A binder for this site on a glutaredoxin family protein had to grip a surface of mixed chemistry: exposed loops, in which hydrophobic side chains lay among polar groups and stretches of bare backbone, flanked by helices bearing charged residues. Covering such a surface displaces water, and polar groups buried in the process generally need new partners. The binder was a nanobody of 122 residues.

Target sequence: MPTKEHKITIYSTQNCPYCVMLKDYLKEKGFKYTDIDVSKDHKKAEEMIEKSGQMGVPVADIDGQIVIGFDKVKVKKILGIN

Starting nanobody: QVQLVETGGGLVQAGGSLRLSCAASGNISSLNSTGWYRQAPGKQRELVAAIFSGGITLYADSVQGRFTISRDNAKNAVYLQMNSLTPEDTAVYFCNANLYTDGEGPKIDNYWGQGTQVTVSS

Computed backbone of the complex, before any changes:
């Protein structure tokens, strides 16, 4: 069986420290992600709002599971990180 | 606990202007983003404008160039200046705020105002 891969999308803006922290944490743990700057695309901002129910950043979509903010406990749980 | 109160709605003729205000009660020092949504009868709520913690703004295409979102941190207030109004802008306008929480990796709490009616007559 192939190792499990994750589909991770991060909705973020520039000048967002917790967006940077989340992305750095994922890189540190060896996960790849797609980064979407929602301030440059109203349709992507609406996509984030539809998924999360709110407009704050960051928002992570991890295999369809929505994590609002840099919720490290929830990210660890979903990704199986100790 | 944060409460948001909108003011400034009302009846205005097409081509006119209104300024919406949203005052926050409670501590908003950890503010992530704020914005305005609107909902017209029979339609889904849509994002009108947002301002993020870094001062970056975003507008719906339909309001770009006519509406301006701004924030006054000293007053804990968010404003929406609405110019060149048309009947299509008629809706209930809702203030929204998102705040980081304390903890291991901050979460976001989401708050809504009760809404203020804007009616634009032709």
């Amino acid at each position: 069986m192939p190792t499990k891969e994750h589909k991770i999308t991060i909705y973020s803006t520039q000048n967002c420290p917790y967006c940077v922290m989340l992305k750095d944490y994922l890189k540190e743990k060896g996960f790849k992600y797609t980064d979407i700057d929602v301030s440059k695309d109203h349709k992507k901002a609406e996509e984030m709002i539809e998924k999360s129910g709110q407009m704050g950043v960051p928002v992570a979509d991890i295999d369809g599971q929505i994590v609002i903010g840099f919720d490290k406990v929830k990210v660890k749980k979903i990704l199986g990180i100790n | 606990q944060v409460q948001l109160v909108e003011t400034g709605g009302g009846l205005v003729q097409a081509g006119g202007s209104l300024r919406l205000s949203c005052a926050a009660s409670g501590n908003i020092s950890s503010l992530n983003s704020t914005g305005w949504y609107r909902q017209a009868p029979g339609k889904q709520r849509e994002l009108v404008a947002a301002i993020f913690s870094g001062g970056i703004t975003l507008y719906a295409d339909s309001v770009q160039g006519r509406f301006t979102i701004s924030r006054d941190n000293a007053k804990n207030a968010v404003y929406l200046q609405m110019n060149s109004l048309t009947p299509e802008d008629t809706a209930v306008y809702f203030c929204n705020a998102n705040l980081y929480t304390d903890g291991e990796g901050p979460k976001i709490d989401n708050y809504w105002g009760q809404g203020t009616q804007v009616t634009v007559s032709s």

Residues were numbered sequentially along each chain, not by an antibody scheme. Every structure, and every gain, loss or neutral result described here, was estimated by computation and not measured.

In the starting model, the nanobody's CDR3 ran across the target's Tyr18, Gly56, Val57 and residues 68 to 72, and Asn32 of CDR1 reached the target's backbone at Val57. CDR2 faced the target's Thr13, Ser39 and His42, while framework residues Tyr37 and Leu47 lay against its Ile49 and Met55. Each step made one change to the template, the best nanobody up to that point, and was judged against it.

The first change, p.Phe52Met in CDR2, was computed to be unfavorable. Phe52 had rested on the target's Thr13. Methionine kept that contact and also reached the target's Val38, while the binder's Ser33 and Ser53 gained hydrogen bonds to the target. These additions did not account for the loss; possibly a flexible chain served less well here than a rigid ring.

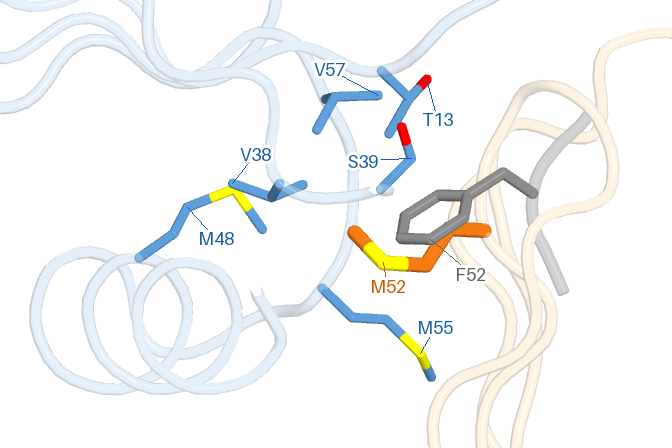
The change p.Phe52Met near target Thr13, Val38, Met55 and Val57, with the old side chain gray, the new one orange and target residues blue. Here and below, any dashes link polar atoms that lie close in one sampled model; the text counts only contacts that most of the models share.

With p.Gly105Ala in CDR3, predicted binding was essentially unchanged. The glycine had only grazed the target's Phe70, Asp71 and Lys72, and alanine settled against Phe70. There appeared to be room for a methyl group but little reward for it, and the template kept its glycine.

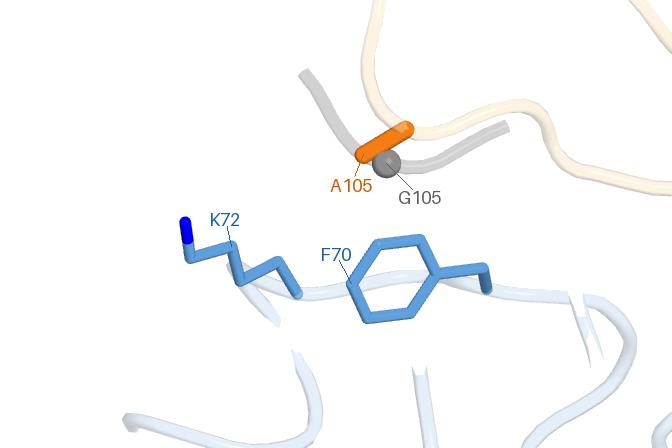
The change p.Gly105Ala beside target Phe70 and Lys72.

The neighboring change, p.Pro106Met, was computed to be neutral and was not retained. Proline had lain against the target's Tyr18 and Phe70, with a hydrogen bond between its backbone and that of Phe70. Methionine gave these up, merely brushing target residues 69 to 71. A new hydrogen bond from the binder's Ser33 to the backbone of target Met55 may have compensated.

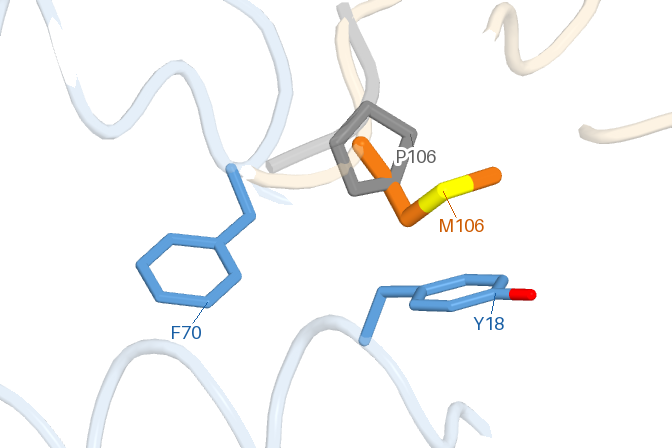
The change p.Pro106Met with target Tyr18 and Phe70.

In CDR2, p.Gly54Thr gave a poorer predicted binder. Gly54 had sat at the edge of the interface, in slight contact with the target's Asn15. The variant could not be placed on the target with confidence, so its contacts were unknown. Glycine can adopt backbone angles that a branched residue resists, which offered a tentative explanation.

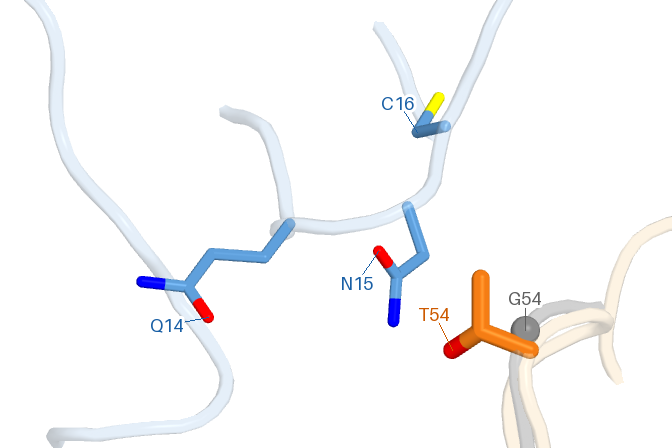
The change p.Gly54Thr near target Gln14, Asn15 and Cys16, with the variant laid onto the earlier design's pose.

The next step, p.Phe52Tyr, produced a large predicted gain. Tyrosine preserved the contact with the target's Thr13, added one with Val57 and formed a hydrogen bond to the backbone of Met55. Since the two side chains differ only by a hydroxyl, the likely benefit was a polar partner for exposed backbone, presented from a rigid ring. Elsewhere, the binder's Asn110 gained a hydrogen bond to target Gln54, while its Asn96 and Asn98 drew away from target Met55 and Gly56, respectively. This variant became the template.

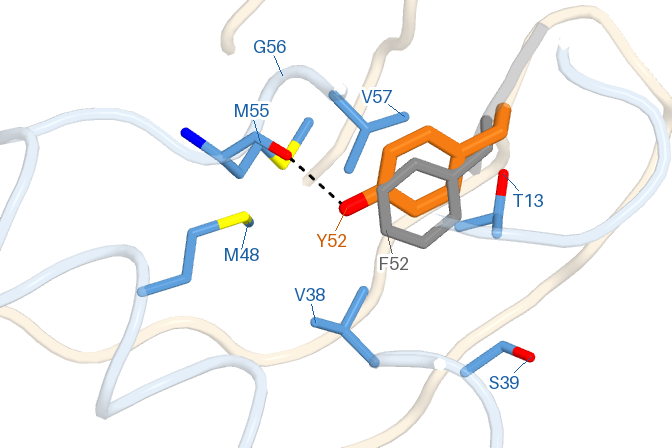
The change p.Phe52Tyr among target Thr13, Met55, Gly56 and Val57.

On this template, p.Tyr100Gly made the modelled interface deteriorate sharply. Tyr100 of CDR3 had leaned on the target's Tyr18 and made a hydrogen bond to the backbone of Val57; glycine left only a faint contact with Tyr18. The binder's Pro106 also lost its backbone bond to target Phe70, and its Ile108 lost target Val57. The tyrosine thus seemed both to grip the target and to steady the loop.

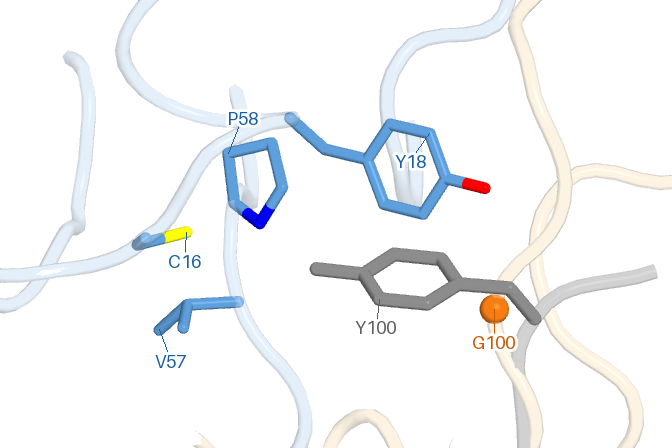
The change p.Tyr100Gly with target Cys16, Tyr18, Val57 and Pro58.

Predicted binding was reduced by p.Ile108Val. The isoleucine in CDR3 had spanned the target's Gly56, Val57, Ile68 and Gly69, whereas valine, shorter by one carbon, reached only Ile68. The binder's Asn110 also parted from target Gln54. Hydrophobicity alone was apparently insufficient without the length to cover this patch.

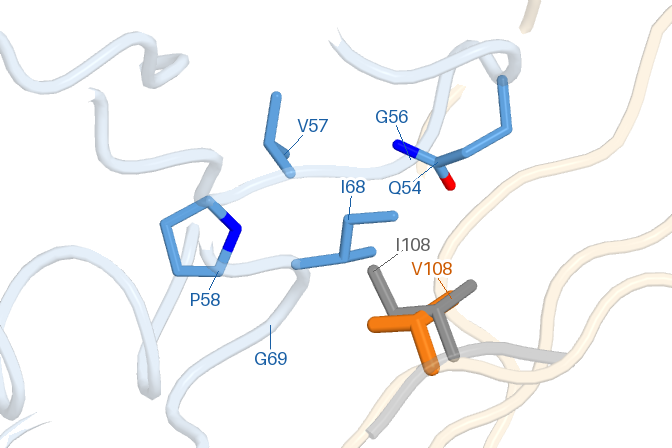
The change p.Ile108Val with target Gly56, Val57, Ile68 and Gly69.

The change p.Gly54Leu was computed to be strongly unfavorable. In the current template, the backbone of Gly54 formed a hydrogen bond to the target's Asn15. Leucine replaced that bond with simple contact, setting a hydrocarbon against a polar amide. Together with the threonine result, this suggested that the loop preferred to have no side chain here.

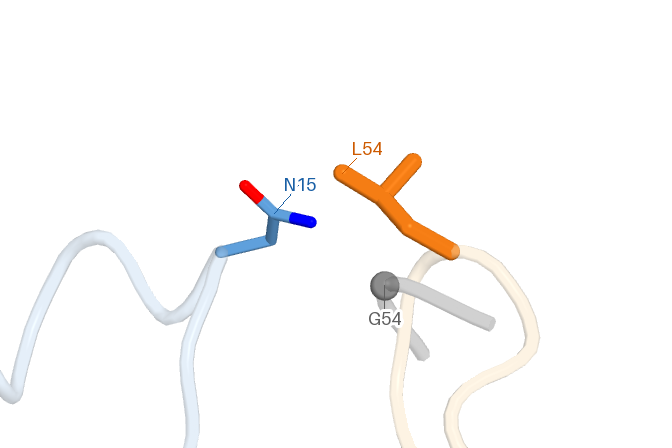
The change p.Gly54Leu beside target Asn15.

A large predicted loss followed p.Ile108His. Histidine gave up the isoleucine's broad hold on the target's Gly56, Val57, Ile68 and Gly69, and only skimmed Gln54 and Ile68. The binder's Tyr100 lost its hydrogen bond to target Val57, and its Pro106 left target Tyr18. A flat, polar ring probably suited this nonpolar patch badly enough to unsettle the rest of CDR3.

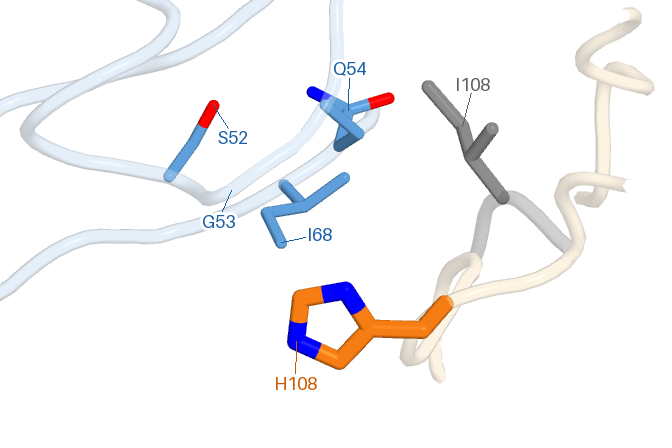
The change p.Ile108His near target Gln54 and Ile68, with the old binder laid onto the new pose.

The variant carrying p.Gly105Leu was a much poorer predicted binder. Where glycine had passed lightly over target residues 70 to 72, leucine pressed against Lys72, and the binder's Tyr37 lost contact with target Met55. As alanine had been tolerated, the difficulty was probably bulk, which may have shifted the nanobody on the target.

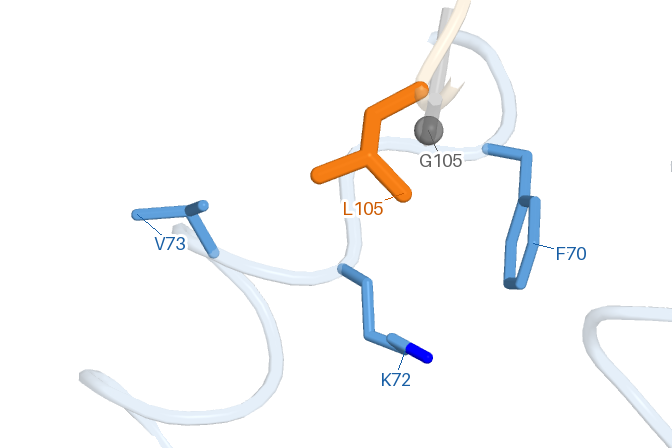
The change p.Gly105Leu with target Phe70, Lys72 and Val73.

With p.Leu58His in CDR2, the modelled interface deteriorated markedly. Leucine had rested against the target's Ser39 and His42. Histidine left both and instead met the target's Glu46, forming a hydrogen bond with it. An exposed polar pairing competes with water, and this one apparently did not repay the loss of the original contacts.

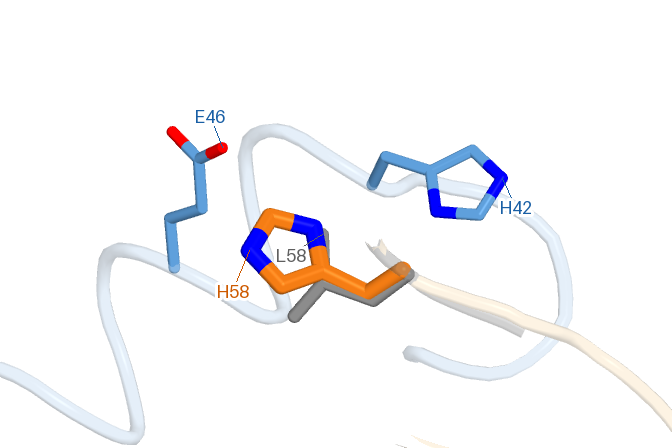
The change p.Leu58His near target His42 and Glu46, with the old binder laid onto the new pose.

At the base of CDR3, p.Asn96Phe greatly reduced predicted binding. The asparagine had been at the fringe of the target's Met55. Phenylalanine made firm contact with that methionine, as did the binder's Leu47 and Tyr52. Aromatic rings often pair well with methionine, so the contacts left the result unexplained, although crowding was a possibility.

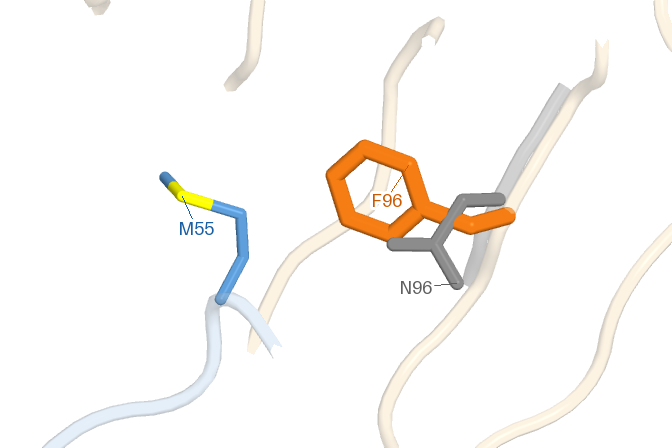
The change p.Asn96Phe beside target Met55.

In CDR1, p.Asn32Ser brought a predicted loss. Serine retained the asparagine's hydrogen bond to the backbone of target Val57 but no longer lay against Gly56. The binder's Asn110 lost its bond to target Gln54, and contacts gained by its Leu58, Asn96 and Asn98 did not make up the difference. The longer amide seemed to contribute a close fit as well as a hydrogen bond.

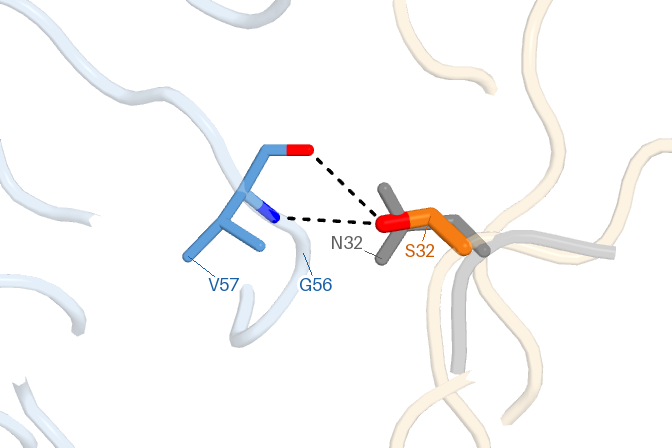
The change p.Asn32Ser with target Gly56 and Val57.

The adjacent change, p.Ser33Ala, was computed to be highly unfavorable. Ser33 had made only glancing contact with the target's Met55 and Gly56, and alanine still grazed Met55, so the direct difference was small. However, the binder's Asn32, Ala50 and Ile108 lost their respective contacts with target Gly56, Met55 and Val57. The hydroxyl may have helped organize the surface that received this target loop.

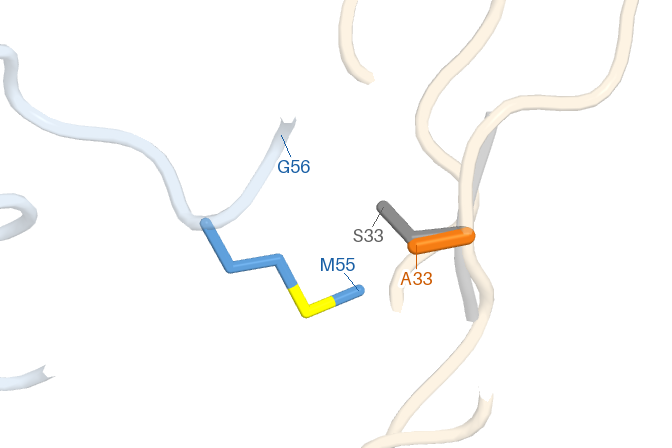
The change p.Ser33Ala with target Met55 and Gly56.

Predicted binding was improved by p.Ile56Pro in CDR2. In the template, the isoleucine had hovered near the target's Gln14, Asn15 and Ser39 without engaging them closely. Proline nestled against Thr13 and Gln14, and the binder's Leu58 gained contact with target Ala45. The compact ring probably fitted this loop more snugly, and its restricted backbone may have stiffened CDR2. The new template carried Pro56 together with Tyr52.

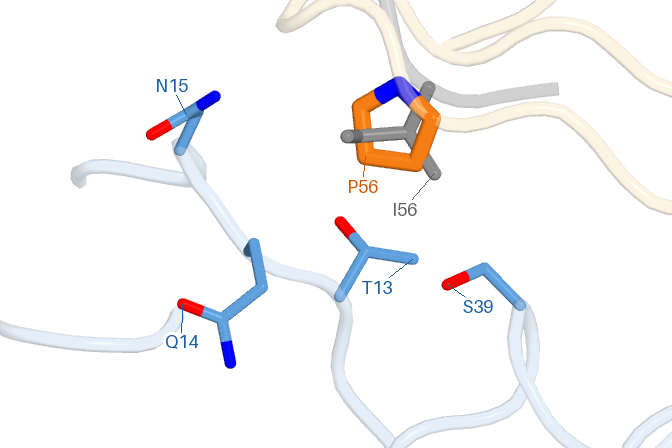
The change p.Ile56Pro with target Thr13, Gln14, Asn15 and Ser39.

Against this template, p.Ser33Val yielded a poorer predicted binder. Valine lay more firmly on the target's Met55 than serine had, but the binder's Ala50 lost that same methionine, its Leu58 lost target Ser39 and its Lys107 lost target Asp71. The branched, nonpolar side chain appeared to win its own contact at the expense of others.

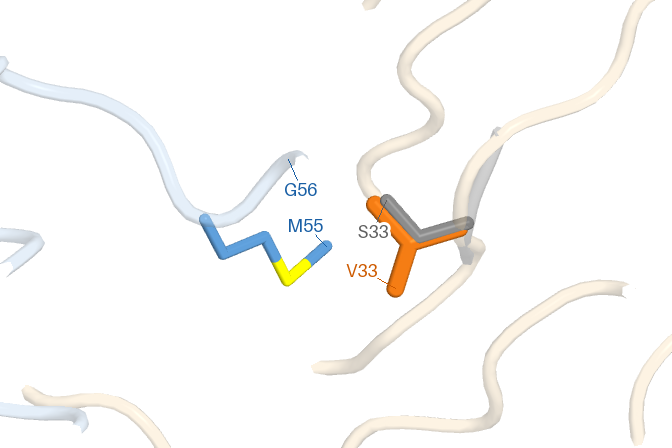
The change p.Ser33Val with target Met55 and Gly56.

For p.Ser33Asp, the outcome was a predicted loss. Unlike the lightly engaged serine, aspartate lay against the target's Met55 and Gly56 and formed a hydrogen bond to the backbone of Val57. The binder's Asn32, however, lost both its bond to Val57 and its contact with Gly56, so aspartate seemed to have supplanted its neighbor, perhaps with the added cost of burying a charge. As with alanine and valine, the binder's Ala50 separated from target Met55.

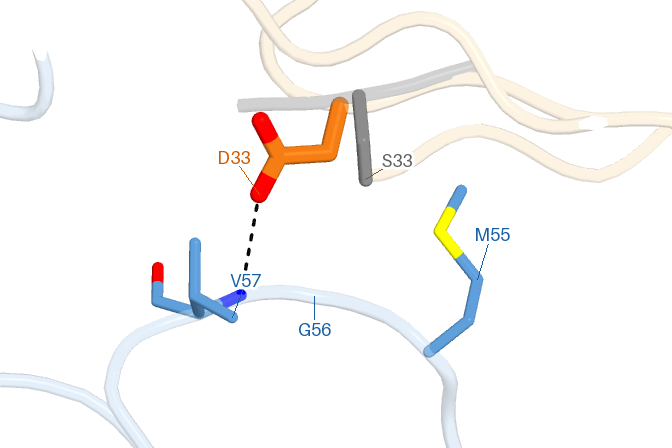
The change p.Ser33Asp with target Met55, Gly56 and Val57.

The change p.Leu58Ser left predicted binding about the same and was not adopted. Leucine had covered the target's Ser39, His42 and Ala45; serine kept Ser39 and formed a hydrogen bond with His42. The binder's Ser33 gained a bond to the backbone of target Met55 as its Tyr52 lost one, in what looked like an even exchange. Unlike histidine, serine stayed with the original target residues, which may explain why it was tolerated.

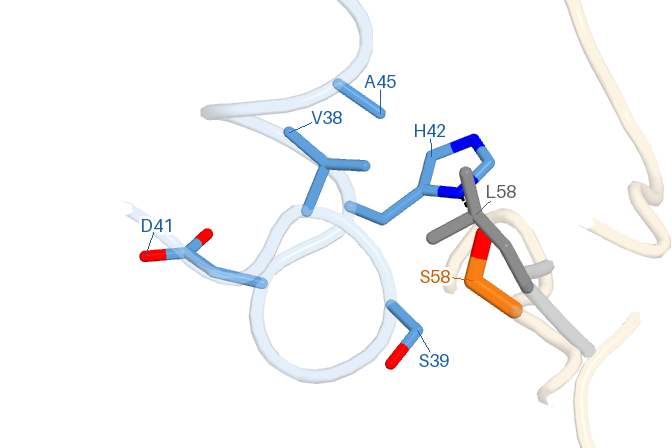
The change p.Leu58Ser with target Ser39, His42 and Ala45.

The best design overall carried p.Phe52Tyr and p.Ile56Pro. It was a far better predicted binder than the starting nanobody, and its interface was modelled with confidence.

Final nanobody: QVQLVETGGGLVQAGGSLRLSCAASGNISSLNSTGWYRQAPGKQRELVAAIYSGGPTLYADSVQGRFTISRDNAKNAVYLQMNSLTPEDTAVYFCNANLYTDGEGPKIDNYWGQGTQVTVSS

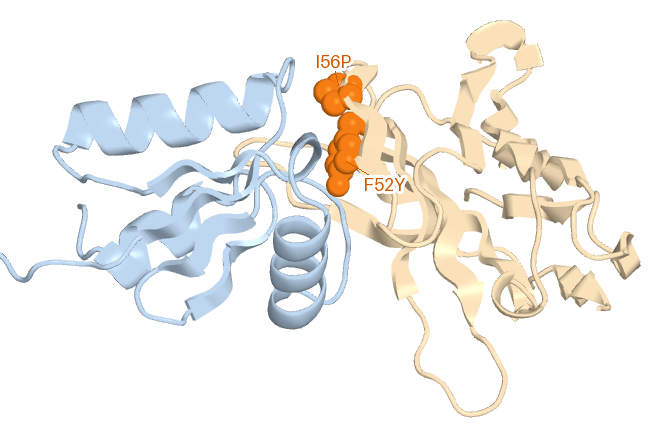
The whole final complex, with the target pale blue, the binder pale orange and the side chains that differ from the start shown as orange spheres.

Taken together, the predictions favored a binder that enclosed the target's Met55, Gly56 and Val57 and supplied partners for the backbone of that loop. On the binder, this meant a ring bearing a hydroxyl at position 52, tyrosine at 100 against the target's Tyr18, and an amide at 32. It also meant a hydrophobic side chain at 108 long enough to bridge the target's Val57 and Ile68, with serine at 33 preferred to every replacement tried. In CDR2, glycine at 54 and proline at 56 best matched target residues 13 to 15. The binder's position 58 accepted leucine or serine beside the target's His42, its position 106 proline or methionine, and its position 105 glycine or alanine.

The predictions argued against side chains at binder position 54, bulk at 96 or 105, histidine at 58 or 108, and shortening of residues 32, 100 or 108. The closeness of the binder's Glu46 to the target's Glu46 remained a possible, untested source of repulsion. Extra contacts did not by themselves bring a predicted gain; the favored changes fitted the target's loops more closely while leaving the main hydrogen bonds to its backbone in place.